# Tuning a minibinder against a hemerythrin-like protein

The target is a hemerythrin-like metal-binding protein from *Desulfocurvibacter africanus*.

Target sequence: MGKITWCSDFCVGVAEIDAQHERLVSMVNELFRAYMLGREKDVLSDIITGLSDYTAYHFSTEERLMDEHAYPATAEHRLEHREFIDRSIDFLLAYTSSNQEQNLAPVVLDYLEDWLLKHIRGTDVELGEFLRDKGVQ

Starting binder: MSRRERRRRERDRIVRELKRERDRSEGDGRLSPETIRRAIRKFRKAGIDLDNPSSPEYKIIKRILVLLAAGDDYRQYARAFREVRRILRQ

Predicted complex (target, then binder):
């Protein structure tokens, strides 16, 4: 049971990126399952921090590939990465407010689903097409 | 305004200042060690406990500092983590 059903349609055709996207989706689904069980308060901090850590690692993978192959839209792509990081900081700050912790999980889940699907199926598809043209598998 | 609310407001102000510093940095947007030290002093002056590594507030503030310190180059995440940890121990 998950909020995002992973399928091959999400693949951009670069194995390292596709594997990391699948892992990111699985982490979002972990938070969703905890929310459906009413256990999100027990795990929210750990999942949000784990997601932020893995996402930073994933962005570093994409930025390395963009630099190695001189991707023309690198600057635009990095701005989307910064937007996500800034929102993640906002969620981390909101989490430390005890008055609102209960309501944070659905807001986090909706943002993660929306942003990841737009980024994976849009911006990362453009990167994947470029990288495949350069011979990256 | 309560002590808790004042602490929250000051924390958020410090983070906004760090975001602006990152945005003003030419090149890769990385924060200098001096900027990180200054932010940590401001957090402590605001009453945020950065001396207990096991506390949720320590862990969250450390994470935010690492994310901002790496700037636009998330390949530097591991380096930013080590530097922020080192400064927190001072």

All structures and binding effects here are computed, not measured, and could be mistaken.

## Mutant 1: K19P+I60V

Binder K19, in helix 1, lies against target D86 and I89 and forms a salt bridge with D90. Binder I60, in helix 3, rests on target L92, Y95 and T96. The pair of swaps makes for a far worse predicted binder.

P19 loses the target, V60 gives up Y95, and the binder's R22 and D23 drop their salt bridges. Proline cannot donate a backbone hydrogen bond, so I suspect it distorts helix 1, though the swaps are not separated.

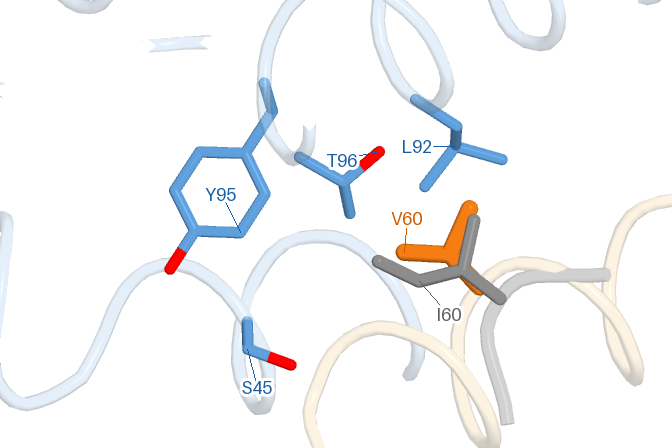
I60V beside target S45, L92, Y95 and T96, with the old side chain gray, the new one orange and the target blue. The close-ups each come from a single predicted structure, whose polar contacts are dashed; a bond that most other predictions lack is treated as absent in the text.

## Mutant 2: R22Y+I64V

R22, on binder helix 1, pairs with target D86 while lying against the like-charged R82. I64, on helix 3, covers target I89, L92 and L93. This mutant is expected to engage the target much less tightly than the current lead, still the starting design.

Y22 hydrogen-bonds to R82 but has no charge to offer D86, and the shorter V64 reaches only I89. Either loss could be responsible.

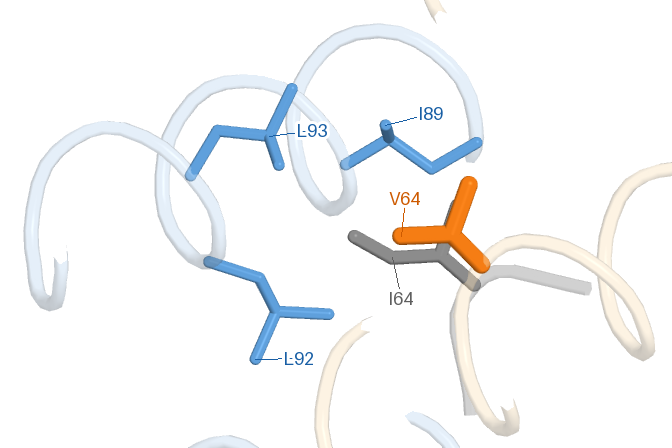
I64V with target I89, L92 and L93.

## Mutant 3: R22N+R75Y

Binder R22, the partner of target D86, changes along with R75 on helix 4, which lies over target S60 and R64, near R78, and pairs with D67. The calculations predict greatly weakened binding.

Neither new side chain holds on to the target, and binder D72 loses its bridge to target R82. Stripping the partners from the target's acidic D86 and D67 probably outweighs any relief from repulsion by its arginines.

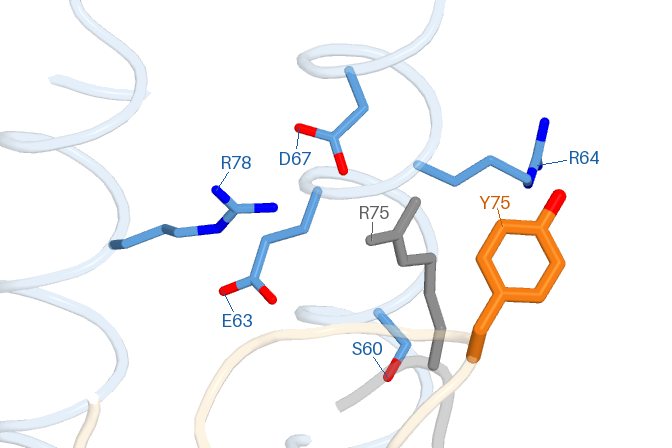
R75Y among target S60, E63, R64, D67 and R78.

## Mutant 4: K19R+D73E

Binder K19 spans target D86, I89 and D90, while D73, in the loop before helix 4, sits close to the like-charged target E63. These swaps make for an essentially unchanged binder in the model.

R19 keeps I89, bridges both aspartates and hydrogen-bonds to the D86 backbone; E73 only grazes E63. The richer network brings no evident gain, perhaps because lysine already supplies the needed charge.

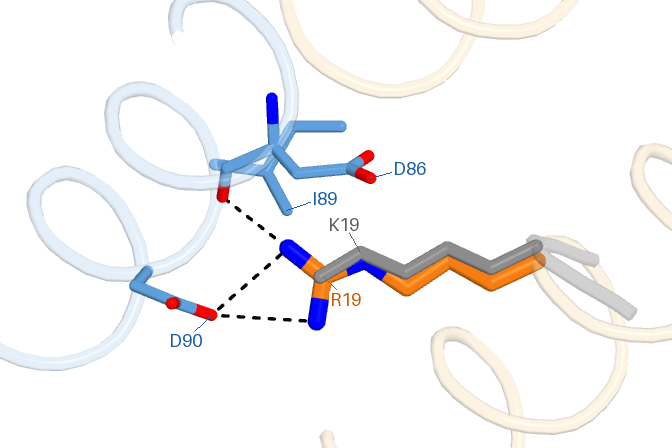
K19R with target D86, I89 and D90.

## Mutant 5: R11D+D72E

R11, on binder helix 1, leans on target L93 and hydrogen-bonds to its backbone and to T96. The binder's loop residue D72 pairs with target R82. The mutant is predicted to bind less tightly than the current lead.

The binder docks differently, with D11 off the target and E72 still paired with R82. Aspartate is short and cannot donate arginine's hydrogen bonds, which may explain the change.

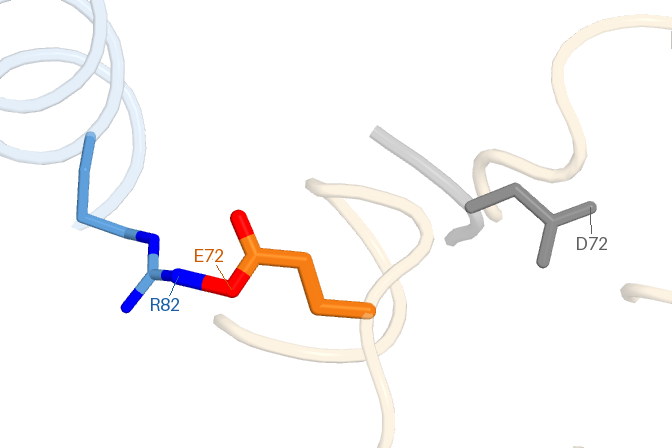
D72E near target R82, with the old binder superposed on the new pose.

## Mutant 6: D72E+Y74F

Binder D72, the partner of target R82, changes with Y74 on helix 4, whose ring lies against target F59, S60 and I85 while a backbone hydrogen bond links it to E63. Computed binding stays about level.

F74 keeps all those contacts, so the hydroxyl looks dispensable. E72 keeps its bridge and also rests against R82. Its tolerance here points to R11D as the likelier problem in mutant 5.

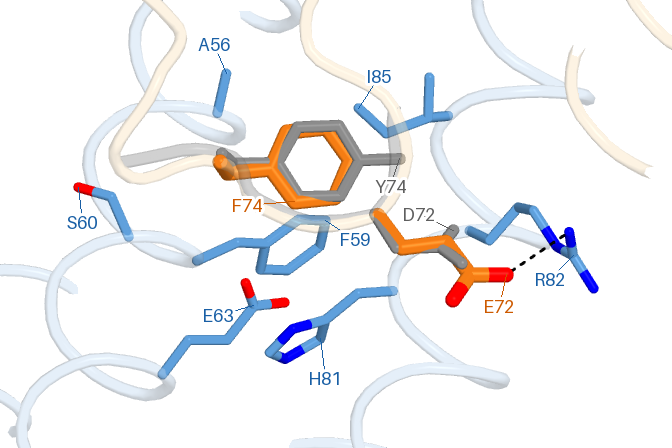
Y74F+D72E with target F59, S60, E63, R82 and I85.

## Mutant 7: I60W+I64L

Both binder isoleucines face the target's hydrophobic patch, I60 at L92, Y95 and T96, and I64 at I89, L92 and L93. Replacing them makes for a much poorer predicted binder.

W60 keeps the old contacts and adds target S45, while L64 loses L92. The bulky indole may crowd the helices, or leucine's different branching may spoil the fit.

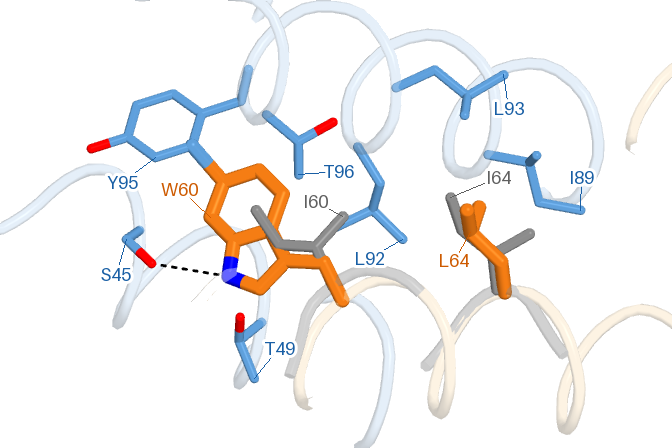
I60W+I64L against target S45, I89, L92, L93, Y95 and T96.

## Mutant 8: D23P+Y74L

D23, on binder helix 1, forms a salt bridge with target R82, and binder Y74 sits against target F59, S60 and I85. The modelled grip is looser than the current lead's.

P23 leaves the target, L74 trades S60 for side-chain contact with E63, and the binder slips a little. A helical proline, the missing charge and the missing ring are all plausible causes.

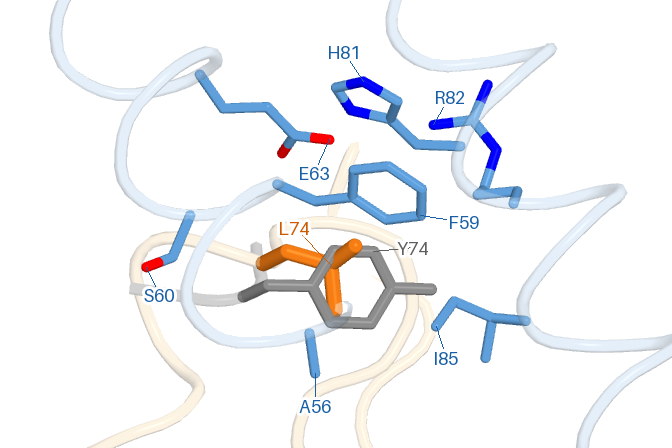
Y74L with target F59, S60, E63 and I85.

## Mutant 9: I60A+F81K

Binder I60 touches target L92, Y95 and T96, whereas F81, on helix 4, has no lasting hold on the target. This combination is predicted to strengthen binding.

A60 touches only L92, and K81 forms a new salt bridge with target D53, already the partner of binder R63. The added charge pairing is an attractive explanation, although alanine may also let helix 3 settle more comfortably. Both swaps carry forward in the new lead.

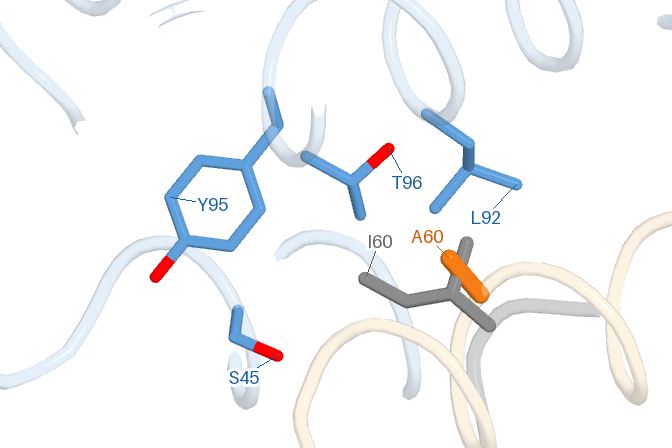
I60A beside target S45, L92, Y95 and T96.

## Mutant 10: R4I+L67K

Binder R4, early in helix 1, stays clear of the target; L67, on helix 3, lies against target I85 and I89. The result is a far worse binder by prediction.

The binder takes up another orientation, with neither new residue engaged. Lysine is probably unwelcome between those isoleucines, with the target's positive R82 nearby, though R4I is not tested alone.

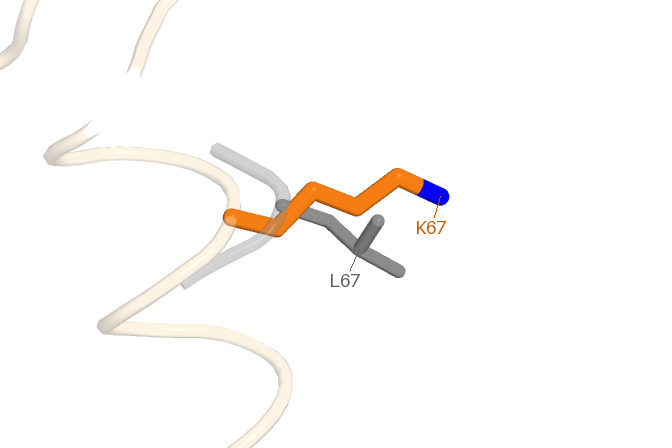
L67K, with the old binder superposed on the new pose and no target residue near enough to draw.

## Mutant 11: R8N+R22Y

On binder helix 1, R8 touches target S97 and R22 bridges to target D86. The mutant is expected to hold the target far more weakly than the current lead does.

N8 hardly reaches S97, and Y22 rests on R82 without pairing with D86. Binder R11 and Y74 also lose their backbone hydrogen bonds to the target. The parallel with mutant 2 casts suspicion on R22Y.

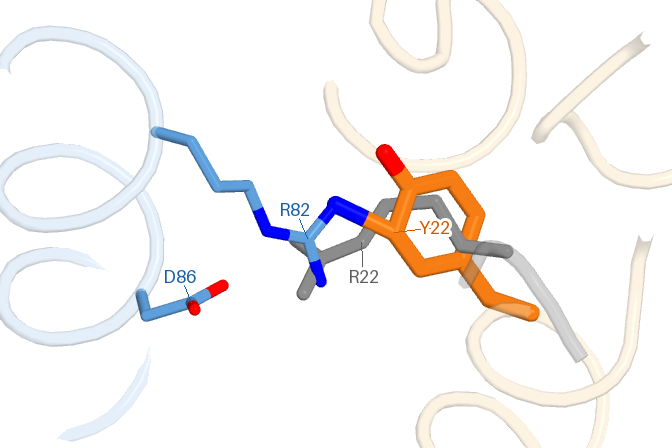
R22Y with target R82 and D86.

## Mutant 12: R11F+L67E

Binder R11 hydrogen-bonds to target L93 and T96, and binder L67 covers target I85 and I89. The calculations leave binding roughly unchanged.

The docking changes, however: F11 is off the target and E67 pairs with R82. That bridge, which lysine could not form, may offset the lost contacts. An equal result in another pose says little about whether the original interface tolerates these swaps.

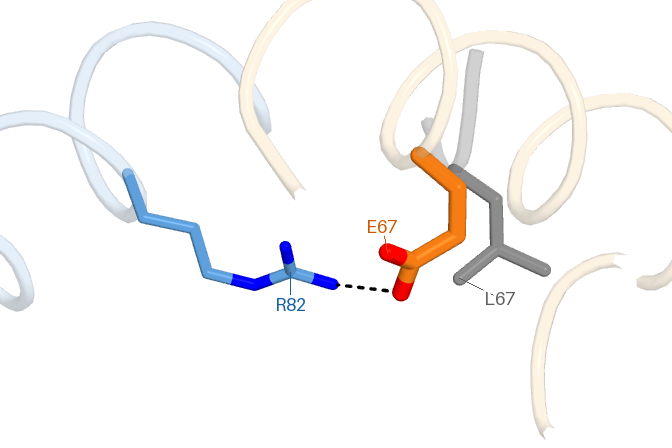
L67E near target R82, with the old binder superposed on the new pose.

## Mutant 13: I64T+D73E

Binder I64 sits on target I89, L92 and L93, and binder D73 is near target E63. The swaps make for a binder of about the same predicted strength.

Again it docks in a new way, and neither T64 nor E73 stays in touch with the target. The contacts do not explain why this costs nothing when the mutants carrying valine or leucine at 64 fare so poorly.

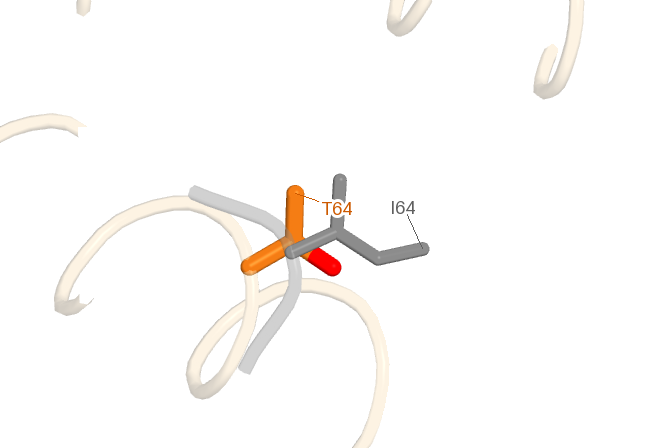
I64T, with the old binder superposed on the new pose and no target residue near enough to draw.

## Mutant 14: R22K+L68A

Binder R22 lies along target R82 and pairs with D86, while L68, on helix 3, touches target I89. Modelled engagement is much weaker than for the current lead.

Both new residues fall out of contact, and binder D23 loses its bridge to R82. Positive charge alone does not preserve the D86 pairing here, so arginine's reach may matter, as may leucine's cover over I89.

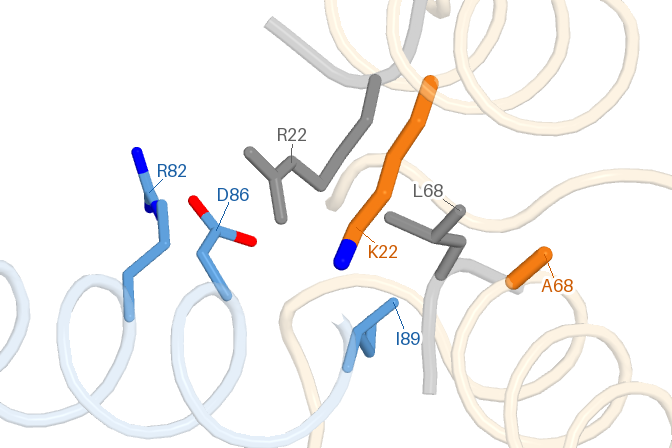
R22K+L68A with target R82, D86 and I89.

## Mutant 15: D72E+Y74F

This pair returns on the current lead, where binder D72 bridges to target R82 and has a backbone hydrogen bond with R78, and binder Y74 contacts target F59, E63 and I85. Binding is predicted to stay about the same.

E72 retains R82 but not the R78 bond, F74 adds S60, and binder L67 loses target I89. An acid and an aromatic ring again seem sufficient.

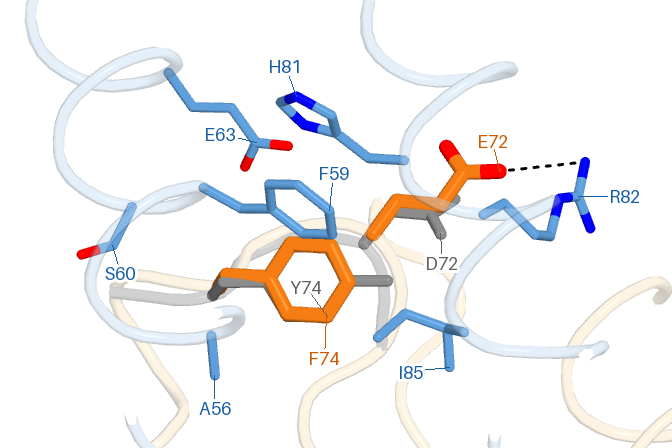
Y74F+D72E among target F59, S60, E63, R82 and I85.

## Mutant 16: R22D+R75N

Binder R22 and R75 pair with target D86 and D67, respectively, and sit near target R82 and R78. Exchanging them makes for a far weaker computed binder.

D22 captures R82, but binder D23 loses it, and N75 merely brushes S60 as the binder shifts. The charge reversal apparently just changes R82's partner while abandoning D86, and D67 loses its arginine too.

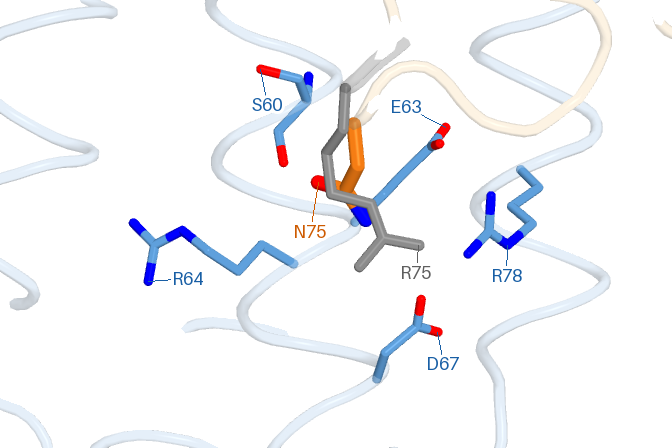
R75N among target S60, E63, R64, D67 and R78.

## Mutant 17: P56E+R63K

On binder helix 3, P56 only skims target Y95 and T96, while R63 lies along target T49, S52 and L92 and pairs with D53. This mutant is predicted to engage the target more tightly than the current lead.

E56 hydrogen-bonds to target S45 and rests against Y95, while K63 keeps the arginine's contacts. The new contacts at 56 are the more visible explanation, but neither swap is isolated. Both are kept.

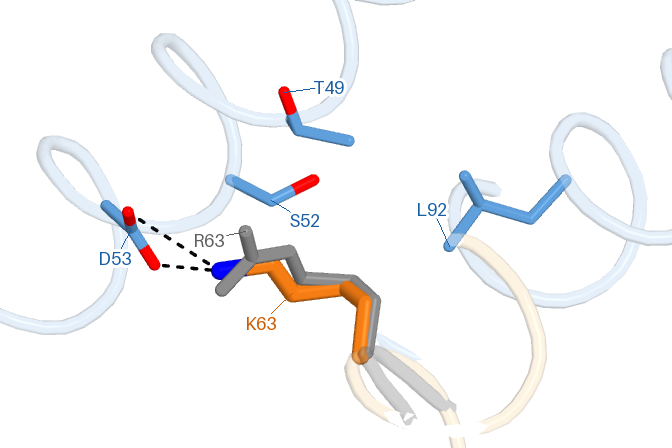
R63K with target T49, S52, D53 and L92.

## What this target wants

The best design is mutant 17, carrying P56E+I60A+R63K+F81K. It is predicted to bind better than the start, with a confidently modelled interface.

Final binder: MSRRERRRRERDRIVRELKRERDRSEGDGRLSPETIRRAIRKFRKAGIDLDNPSSEEYKAIKKILVLLAAGDDYRQYARAKREVRRILRQ

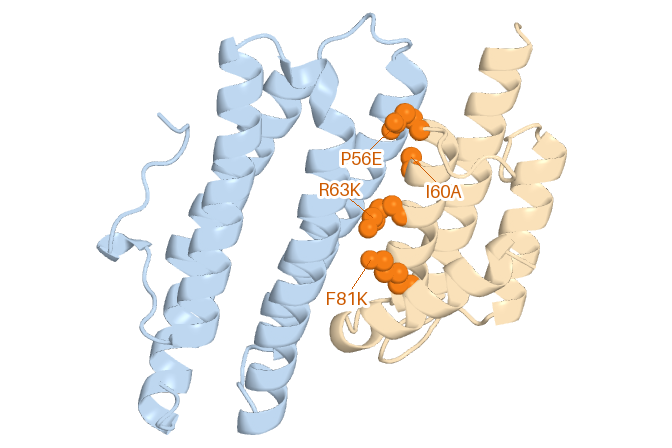
The final complex, with the target pale blue, the binder pale orange and side chains that differ from the start as orange spheres.

The predictions favor a hydrophobic center ringed by matched charges. Binder V15, I64, L67 and L68 cover target I85, I89, L92 and L93, with a small alanine sufficing at binder 60. An aromatic ring at binder 74, tyrosine or phenylalanine, suits target F59 and I85.

Around that center, the models favor positive binder residues facing the target's acids: lysine or arginine at 19 for D90, R22 for D86, R75 for D67, and lysines at 63 and 81 for D53. Target R82 takes acids at binder 23 and 72. At the edge, binder R11 hydrogen-bonds to target L93 and T96, and binder E56 to target S45.

Above all, the predictions argue against replacing binder R22, since every mutant that does so falls sharply. They also disfavor the mutants with proline in helix 1, tryptophan at 60, lysine at 67 or an uncharged residue at 75, while those with polar residues at 64 or 67 dock differently. Because the swaps all come in pairs, each of these preferences remains an inference.